Designing a nanobody against a winged helix-turn-helix protein

The target is a winged helix-turn-helix domain-containing protein from Gammaproteobacteria: MKILLVEDDAMLGASLKAALEKDYHTVDWENRGDKVNQRLPGGAYDLLILDLGLPGKDGMSILTEARRAGQVLPVLILTARDSLDDRVRGLDAGADDYLLKPFDLEELSARIRALGRRRTTQAATTLSHGALSLEPATGIVRFAGKAISLSRREFMLLEVLVKRPGQIFTRQQLEESLYGWDDDIGSNTVEVHVHHLRKKLDNRVITTVRGLGYRLGDAL

The starting nanobody, numbered sequentially along its chain, is: EVQLQASGGGLVQPGGSLRLSCAASGITSTLRRMSWYRQAPGKQREVVATITSGGLTLYQDSVEGRFTISRDMAKNTVYLQMNSLKPEDTAVYFCNAYSGGPDPKEYWGQGTQVTVSS

Modelled complex:
């Protein structure tokens, strides 16, 4: 998933970003509240993780305004406040779940997976298409029963395609799914990842649709 | 117009049980959450239990394990099962609902008195 992480604590924010990226998410980390609502339009993110204790714009106000503007993406709030009244106010502002600080990264990951399932047509722990199977939680890939080692970006690209078989993704859509604003693409283009996937799996795993982009191959 | 009708209050001995009901009428869309609040004499109104449209339930610490909030989606009705009642649970209990969305509305029902006394 592409996640907007809003956390002003530098150590916690860096730890959360690293942990989420290890779980094969693309993360944009914002440390200021006043910029959040300018980043949400256009369906840029699949999940908002919002710390309520931000400098600048109040976290409750951020969420209320996003919902008033029609944003429907899942929102997980992070809070040190444990009263039921505070949690109800967060839910009324538009949160879908909350996580009380301090928290375990495994608990964070489980809640994110649950919220991600609400956004997709596939909720299974294993994604399958023909001879191909992927386990997003572990990064395990199998093709024709054999375990295949993929890079992080290769796995993420393949996952995007397998989640929506038959959908054509433009190069730009794939780049936006794979890379956050802090990432330097350099020579690691979508075309390079497609080449490596074809070499590691099968030439037919990904179909190039001339002039449009890429889709999951039919011949798996 | 959305209307909330609460019922089920009464007098009960310590350790007893009551079940509150709140029926919502005039609903044109799914309510984002429904809650039970209570107000004891001389105290501020406080939320006791909450259930969301997605099925998440939350409880005040003082009632967790003793109270259970539930709903019947077909009837647009929320329930509060109150077990192991204590004198400190004595209050007027209010049903509350929140519509969410771009023009959010909050609705309050009539209070129902719960009294826990020997």
């Amino acid at each position: 998933m592409k996640i907007l992480l809003v956390e002003d604590d530098a150590m916690l924010g860096a730890s959360l970003k690293a942990a989420l990226e290890k779980d094969y998410h693309t993360v944009d980390w914002e440390n200021r509240g006043d910029k959040v609502n300018q980043r949400l339009p256009g369906g840029a993110y699949d999940l908002l993780i919002l710390d309520l204790g931000l400098p600048g714009k109040d976290g409750m106000s951020i969420l209320t305004e996003a919902r008033r503007a029609g944003q429907v993406l899942p929102v997980l709030i992070l809070t040190a406040r444990d009263s039921l009244d505070d949690r109800v106010r967060g839910l009324d502002a538009g949160a879908d779940d909350y996580l009380l600080k301090p928290f375990d990264l495994e608990e964070l990951s489980a809640r994110i997976r649950a919220l991600g399932r609400r956004r997709t047509t596939q909720a299974a722990t294993t994604l399958s298409h023909g001879a191909l199977s992927l386990e997003p939680a572990t990064g395990i890939v199998r093709f024709a029963g054999k375990a295949i080692s993929l890079s992080r970006r290769e796995f993420m690209l393949l996952e995007v395609l397998v989640k929506r078989p038959g959908q054509i993704f433009t190069r730009q859509q794939l780049e936006e799914s794979l890379y956050g604003w802090d990432d330097d693409i350099g020579s690691n283009t979508v075309e390079v990842h497609v080449h490596h996937l074809r070499k590691k799996l099968d030439n037919r795993v990904i179909t190039t649709v001339r002039g449009l982009g890429y889709r999951l191959g039919d011949a798996l | 117009e959305v209307q909330l009708q609460a019922s089920g209050g009464g007098l009960v001995q310590p350790g007893g049980s009551l079940r509150l009901s709140c029926a919502a009428s005039g609903i044109t869309s799914t309510l984002r959450r429904m809650s039970w609040y209570r107000q004891a004499p001389g105290k501020q109104r406080e939320v006791v239990a909450t259930i969301t449209s997605g099925g998440l339930t939350l409880y005040q610490d003082s009632v967790e394990g003793r109270f259970t909030i539930s709903r019947d989606m077909a009837k647009n009705t929320v329930y509060l099962q109150m077990n192991s009642l204590k004198p400190e649970d004595t209050a007027v209990y209010f049903c509350n609902a929140y519509s969410g969305g771009p023009d959010p509305k909050e609705y309050w029902g009539q209070g129902t008195q719960v009294t826990v006394s020997s």

Every structure and every verdict on binding here is computed rather than measured.

What happens on mutating the binder's Gly101 to Tyr, in CDR3, when the starting design has no reliable pose? The modelled interface improves, making this the running best. Tyr101 lies against the target's Thr64, Arg67, Arg68 and Ala93, probably giving the loop an anchor that glycine cannot supply.

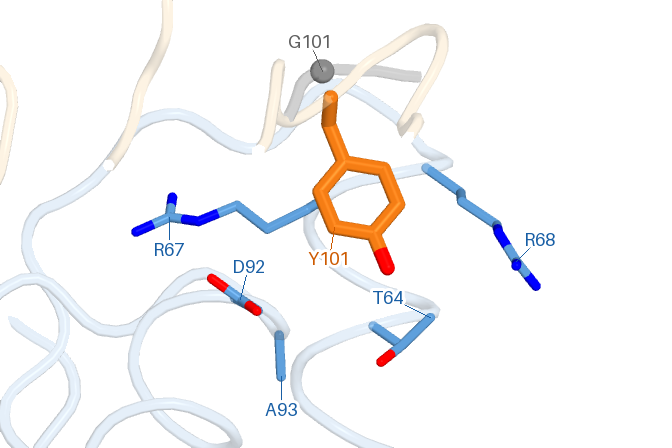
Gly101 (gray) to Tyr (orange), with the target's Thr64, Arg67, Arg68, Asp92 and Ala93 in blue. These views use one predicted model apiece and draw its polar contacts as dashes; the text goes by what most predictions agree on, which may be fewer bonds.

In CDR2, Leu58 rests on the target's Leu84 and Arg87, so how does Leu58 to Asp fare? The calculation favors it, and it is carried forward. Asp58 still touches Leu84, forms a salt bridge with Arg87 and hydrogen-bonds to the target's Tyr98, which the binder's Leu56 now also meets. A carboxylate seems to suit these polar partners better than a hydrocarbon does.

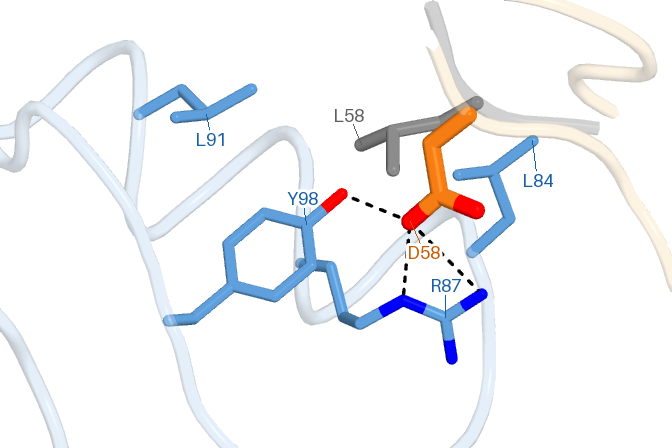
Leu58 to Asp, with the target's Leu84, Arg87, Leu91 and Tyr98.

What about Thr50 to Val, at a CDR2 position touching the target's Val88? The score is essentially unchanged, and the running best stands. The similarly shaped valine makes the same contact, suggesting that the hydroxyl matters little.

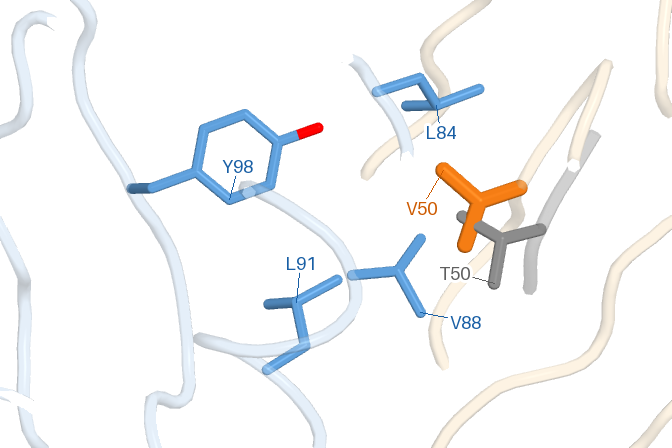
Thr50 to Val, with the target's Leu84, Val88, Leu91 and Tyr98.

How does the binder respond to Arg32 to Asn, Asp58 to Leu, Tyr98 to Arg and Tyr101 to Leu together? Arg32, in CDR1, pairs with the target's Asp96 and hydrogen-bonds to the backbone of Leu91, Gly94 and Ala95. The binder's Tyr98, in CDR3, bonds to the backbone of the target's Asp92, while Asp58 and Tyr101 both reach target arginines. The combination is predicted to destabilize the complex greatly and is dropped. No dependable pose remains, and the blame cannot be assigned to one mutation.

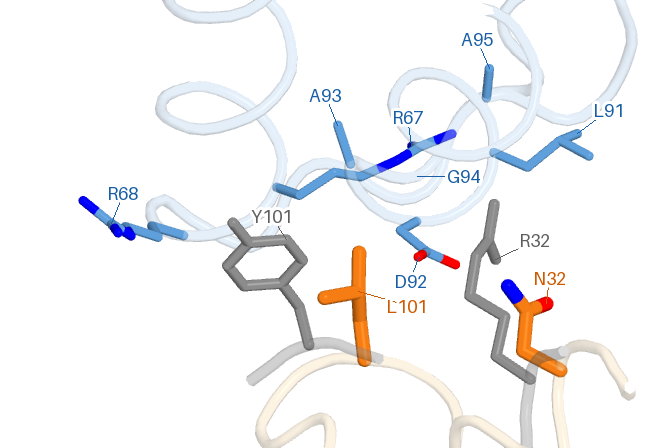
Tyr101 to Leu and Arg32 to Asn, with target residues including Arg67, Arg68, Leu91 and Gly94.

Does Met34 to Val matter, at a CDR1 position with no lasting target contact? The calculation barely distinguishes the two, so methionine stays. Valine makes no steady contact either.

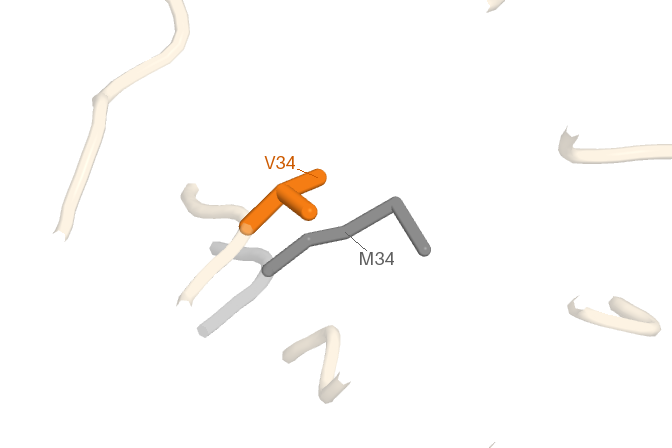
Met34 to Val, with no target residue near enough to draw.

What follows from Arg32 to Asn, Ser53 to Asp, Tyr98 to His and Tyr101 to Ile? Ser53, in CDR2, has no regular partner, while the others hold the target around Asp96, Asp92 and Arg67, respectively. This variant is inferior by the score and is set aside. Asp53 gains a salt bridge to the target's Arg118, and Ile101 meets Arg67 and Val72, but Asn32 loses its hold and His98 only grazes Asp92. The losses apparently outweigh the gains.

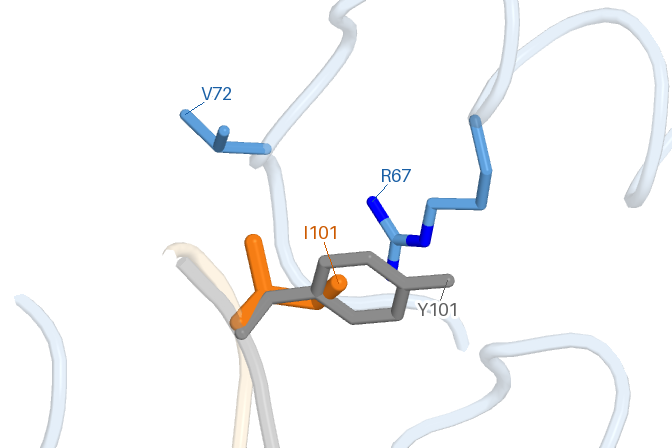
Tyr101 to Ile, with the old binder overlaid on the new pose, beside the target's Arg67 and Val72.

And Arg32 to Gly alone, at the residue bridging to the target's Asp96 and the nearby backbone? The result is expected to be a much weaker binder, so arginine stays. The model finds no convincing pose. Arginine's long, charged side chain can donate several hydrogen bonds, which probably help position this design.

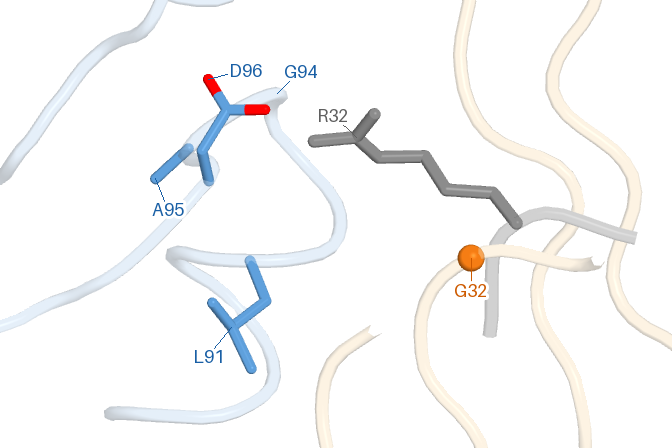
Arg32 to Gly, with the target's Leu91, Gly94, Ala95 and Asp96.

What does Tyr98 to Trp do to a binder position that leans on the target's Asp92? The modelled interface is about as good as before, and the mutation is not kept. Tryptophan preserves both the packing and the bond to Asp92's backbone, so the larger ring seems merely tolerated. The binder's Gly54 also gains a backbone hydrogen bond to the target's Arg118.

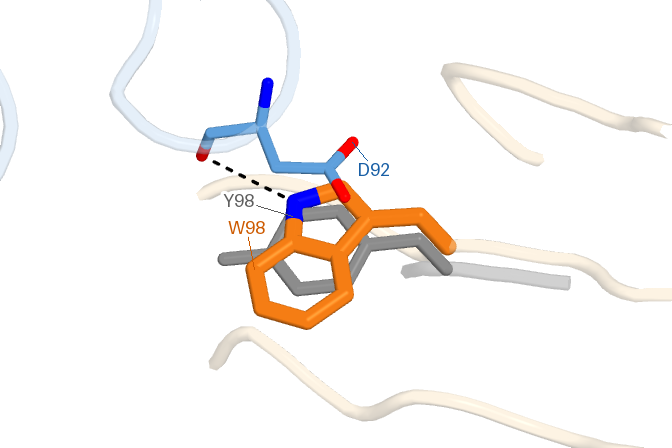
Tyr98 to Trp, with the target's Asp92.

Where do Gly54 to Ala, Asp58 to Leu, Tyr98 to Gly and Tyr101 to Gly lead? Gly54, in CDR2, skims the target's Arg118, and the others engage its Arg87, Asp92 and Arg67, respectively. The calculation strongly disfavors the set, leaving the running best in place. Ala54 settles against Arg118, but Leu58 cannot form the salt bridge and the new glycines contact almost nothing. Those combined losses are the likely cause.

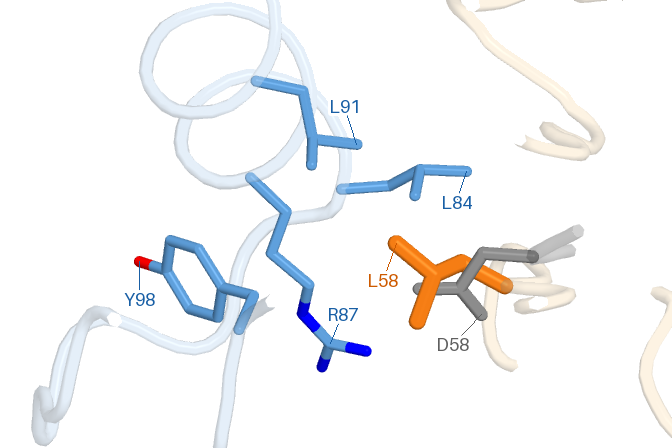
Asp58 to Leu, with the target's Leu84, Arg87, Leu91 and Tyr98.

How about Arg32 to Tyr, Thr50 to Ile, Asp58 to Leu and Tyr98 to Asn? The old residues meet the target's Asp96, Val88, Arg87 and Asp92, respectively. The variant is far inferior by the score and is discarded. It has no trustworthy pose, plausibly because two salt bridges go at once, although no mutation is isolated.

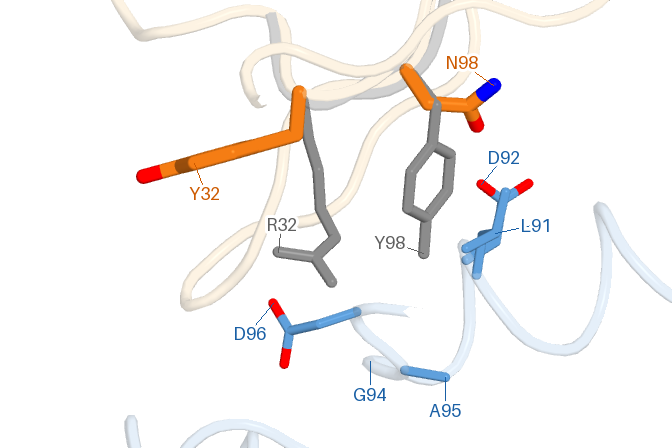
Arg32 to Tyr and Tyr98 to Asn, overlaid on the earlier pose, with the target's Leu91, Asp92, Gly94, Ala95 and Asp96.

What comes of Thr50 to Val, Gly54 to Lys, Tyr98 to Ser and Asp103 to Tyr? The first three touch the target's Val88, Arg118 (lightly) and Asp92, while Asp103, in CDR3, has no steady partner. Together they are predicted to stabilize the complex, giving a new running best. Val50 keeps its contact, Lys54 lies along Arg118 with a backbone hydrogen bond, and Ser98 hydrogen-bonds to Asp92. Tyr103 and Pro102 both reach the target's Arg68, and Tyr101 now rests on Arg67 and Gly94. Arg32 loses its bonds to the target's Gly94 and Ala95, but also escapes the like charge of Arg67. Broader packing may explain the gain, though no single mutation can claim it.

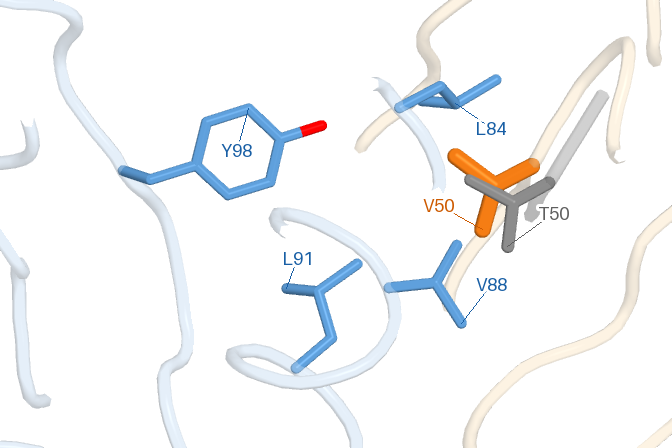
Thr50 to Val, with the target's Leu84, Val88, Leu91 and Tyr98.

Does Thr30 to Ser register, at a CDR1 position lacking a consistent target contact? The prediction hardly moves, and threonine remains. Serine finds no steady partner either.

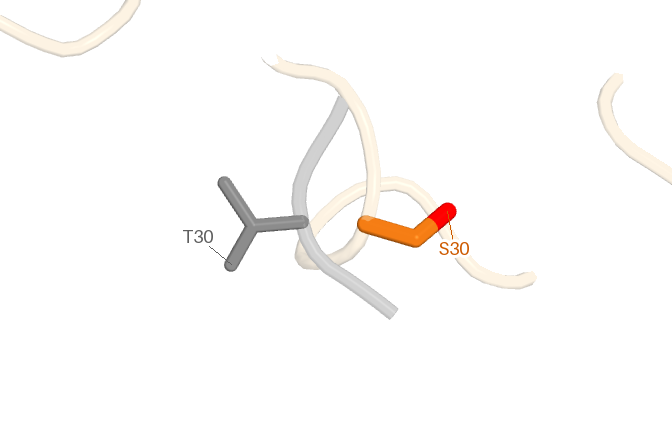
Thr30 to Ser, with no target residue within drawing range.

What is the effect of Lys54 to Gln, Tyr59 to Ser, Ser98 to Ala and Tyr101 to Val? Tyr59, in CDR2, brushes the target's Leu84 and Arg87, while the others contact Arg118, Asp92 and Arg67, respectively. The modelled interface deteriorates sharply, so none is kept. Gln54 shifts to the target's Asp96 and Leu115, Ser59 remains peripheral, and Val101 adds Val72. Ala98 cannot keep serine's hydrogen bond, and the binder's Arg33 and Pro102 lose packing against the target's Asp92 and Arg68. These losses may outweigh the new contacts.

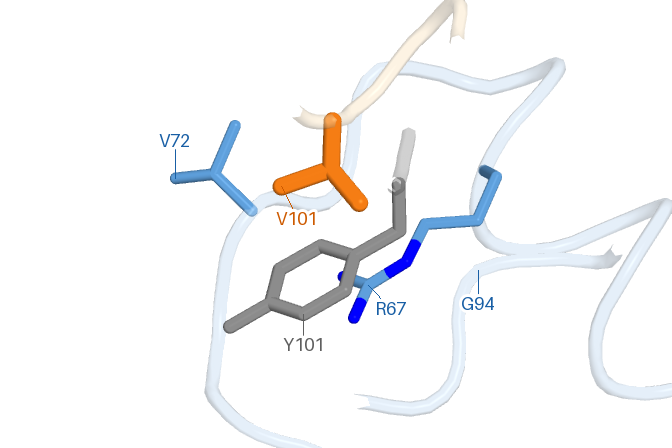
Tyr101 to Val, with the old binder overlaid on the new pose, beside the target's Arg67, Val72 and Gly94.

How does CDR2 take Val50 to Tyr, Thr52 to Ile, Leu56 to Gln and Tyr59 to Leu? Val50 meets the target's Val88, Thr52 its Leu91, and Leu56 its Asp97 and Tyr98, while Tyr59 lies at the margin. A weaker binder is expected, and the running best holds. Tyr50 reaches the target's Leu84 and Leu91 as well as Val88, but Ile52, Gln56 and Leu59 make only glancing contact, and Asp58 stops packing against the target's Tyr98. The added bulk may push neighboring residues away.

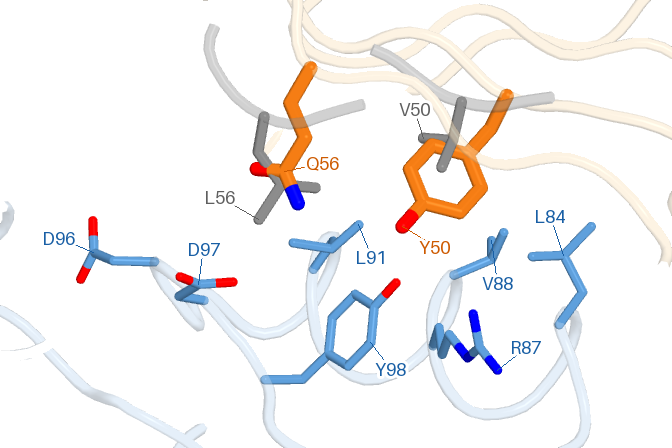
Val50 to Tyr and Leu56 to Gln, with target residues including Leu84, Val88, Leu91, Asp97 and Tyr98.

What happens with Leu56 to Met, Asp58 to Val, Tyr59 to Lys and Tyr101 to Asp? The old residues meet the target's Asp97 and Tyr98, bridge to Arg87, brush Leu84 and rest on Arg67, respectively. The set is heavily disfavored by the calculation and is not adopted. Asp101 gains a salt bridge to the target's Arg67, and Lys54 one to Asp96, while Lys59 stays marginal. However, Val58 loses the Arg87 bridge, both it and Met56 leave the target's Tyr98, and Val50 leaves Val88. New charge pairs apparently cannot make up for loosening this patch.

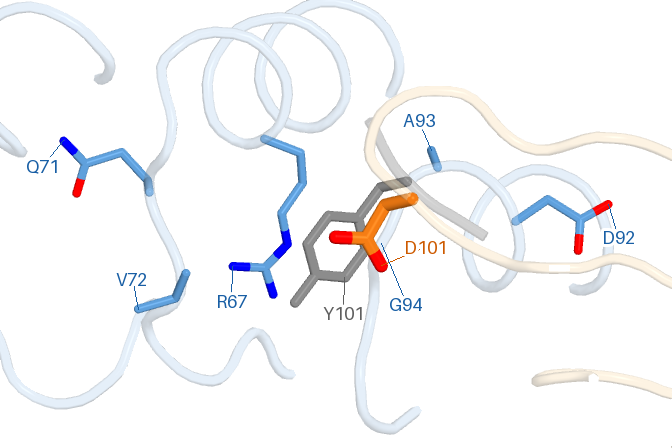
Tyr101 to Asp, with target residues including Arg67, Val72, Asp92 and Gly94.

The overall best carries Val50, Lys54, Asp58, Ser98, Tyr101 and Tyr103. It is far superior to the start by the score, with a moderately confident predicted interface: EVQLQASGGGLVQPGGSLRLSCAASGITSTLRRMSWYRQAPGKQREVVAVITSKGLTDYQDSVEGRFTISRDMAKNTVYLQMNSLKPEDTAVYFCNASSGYPYPKEYWGQGTQVTVSS

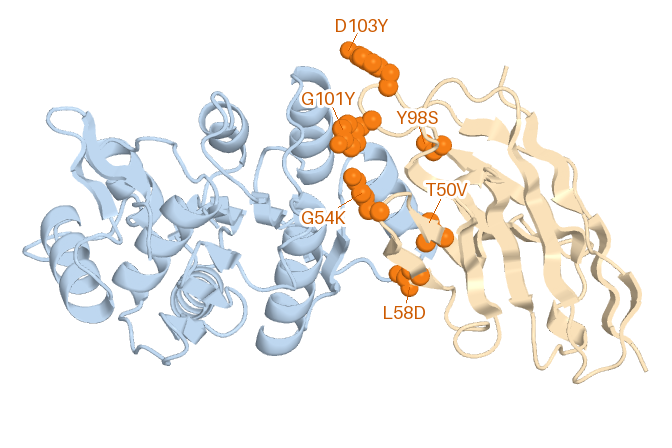
The final complex, with the target pale blue, the binder pale orange and the changed side chains as orange spheres.

The predictions favor a binder that covers the target's helix from Leu84 to Asp92 and reaches the arginines at 67 and 68. The clearest preferences are an acidic side chain at binder position 58, facing the target's Arg87 and Tyr98, and a tyrosine at 101, against Arg67. Compact residues at binder positions 47, 50 and 52 cover the target's hydrophobic Leu84, Val88 and Leu91, with Leu56 on its strand at Asp97 and Tyr98. The target's Asp92 takes a salt bridge from Arg33 and a hydrogen bond from position 98, where serine, tyrosine and tryptophan all serve. Lys54 against the target's Arg118 and Tyr103 against Arg68 have support only as part of a group.

The calculations argue against glycine in place of Arg32, although that arginine's contacts are no longer steady in the best design. They also disfavor combinations that put a hydrophobic residue at 58 or remove the ring at 101, and suggest avoiding new salt bridges that come at the expense of established contacts.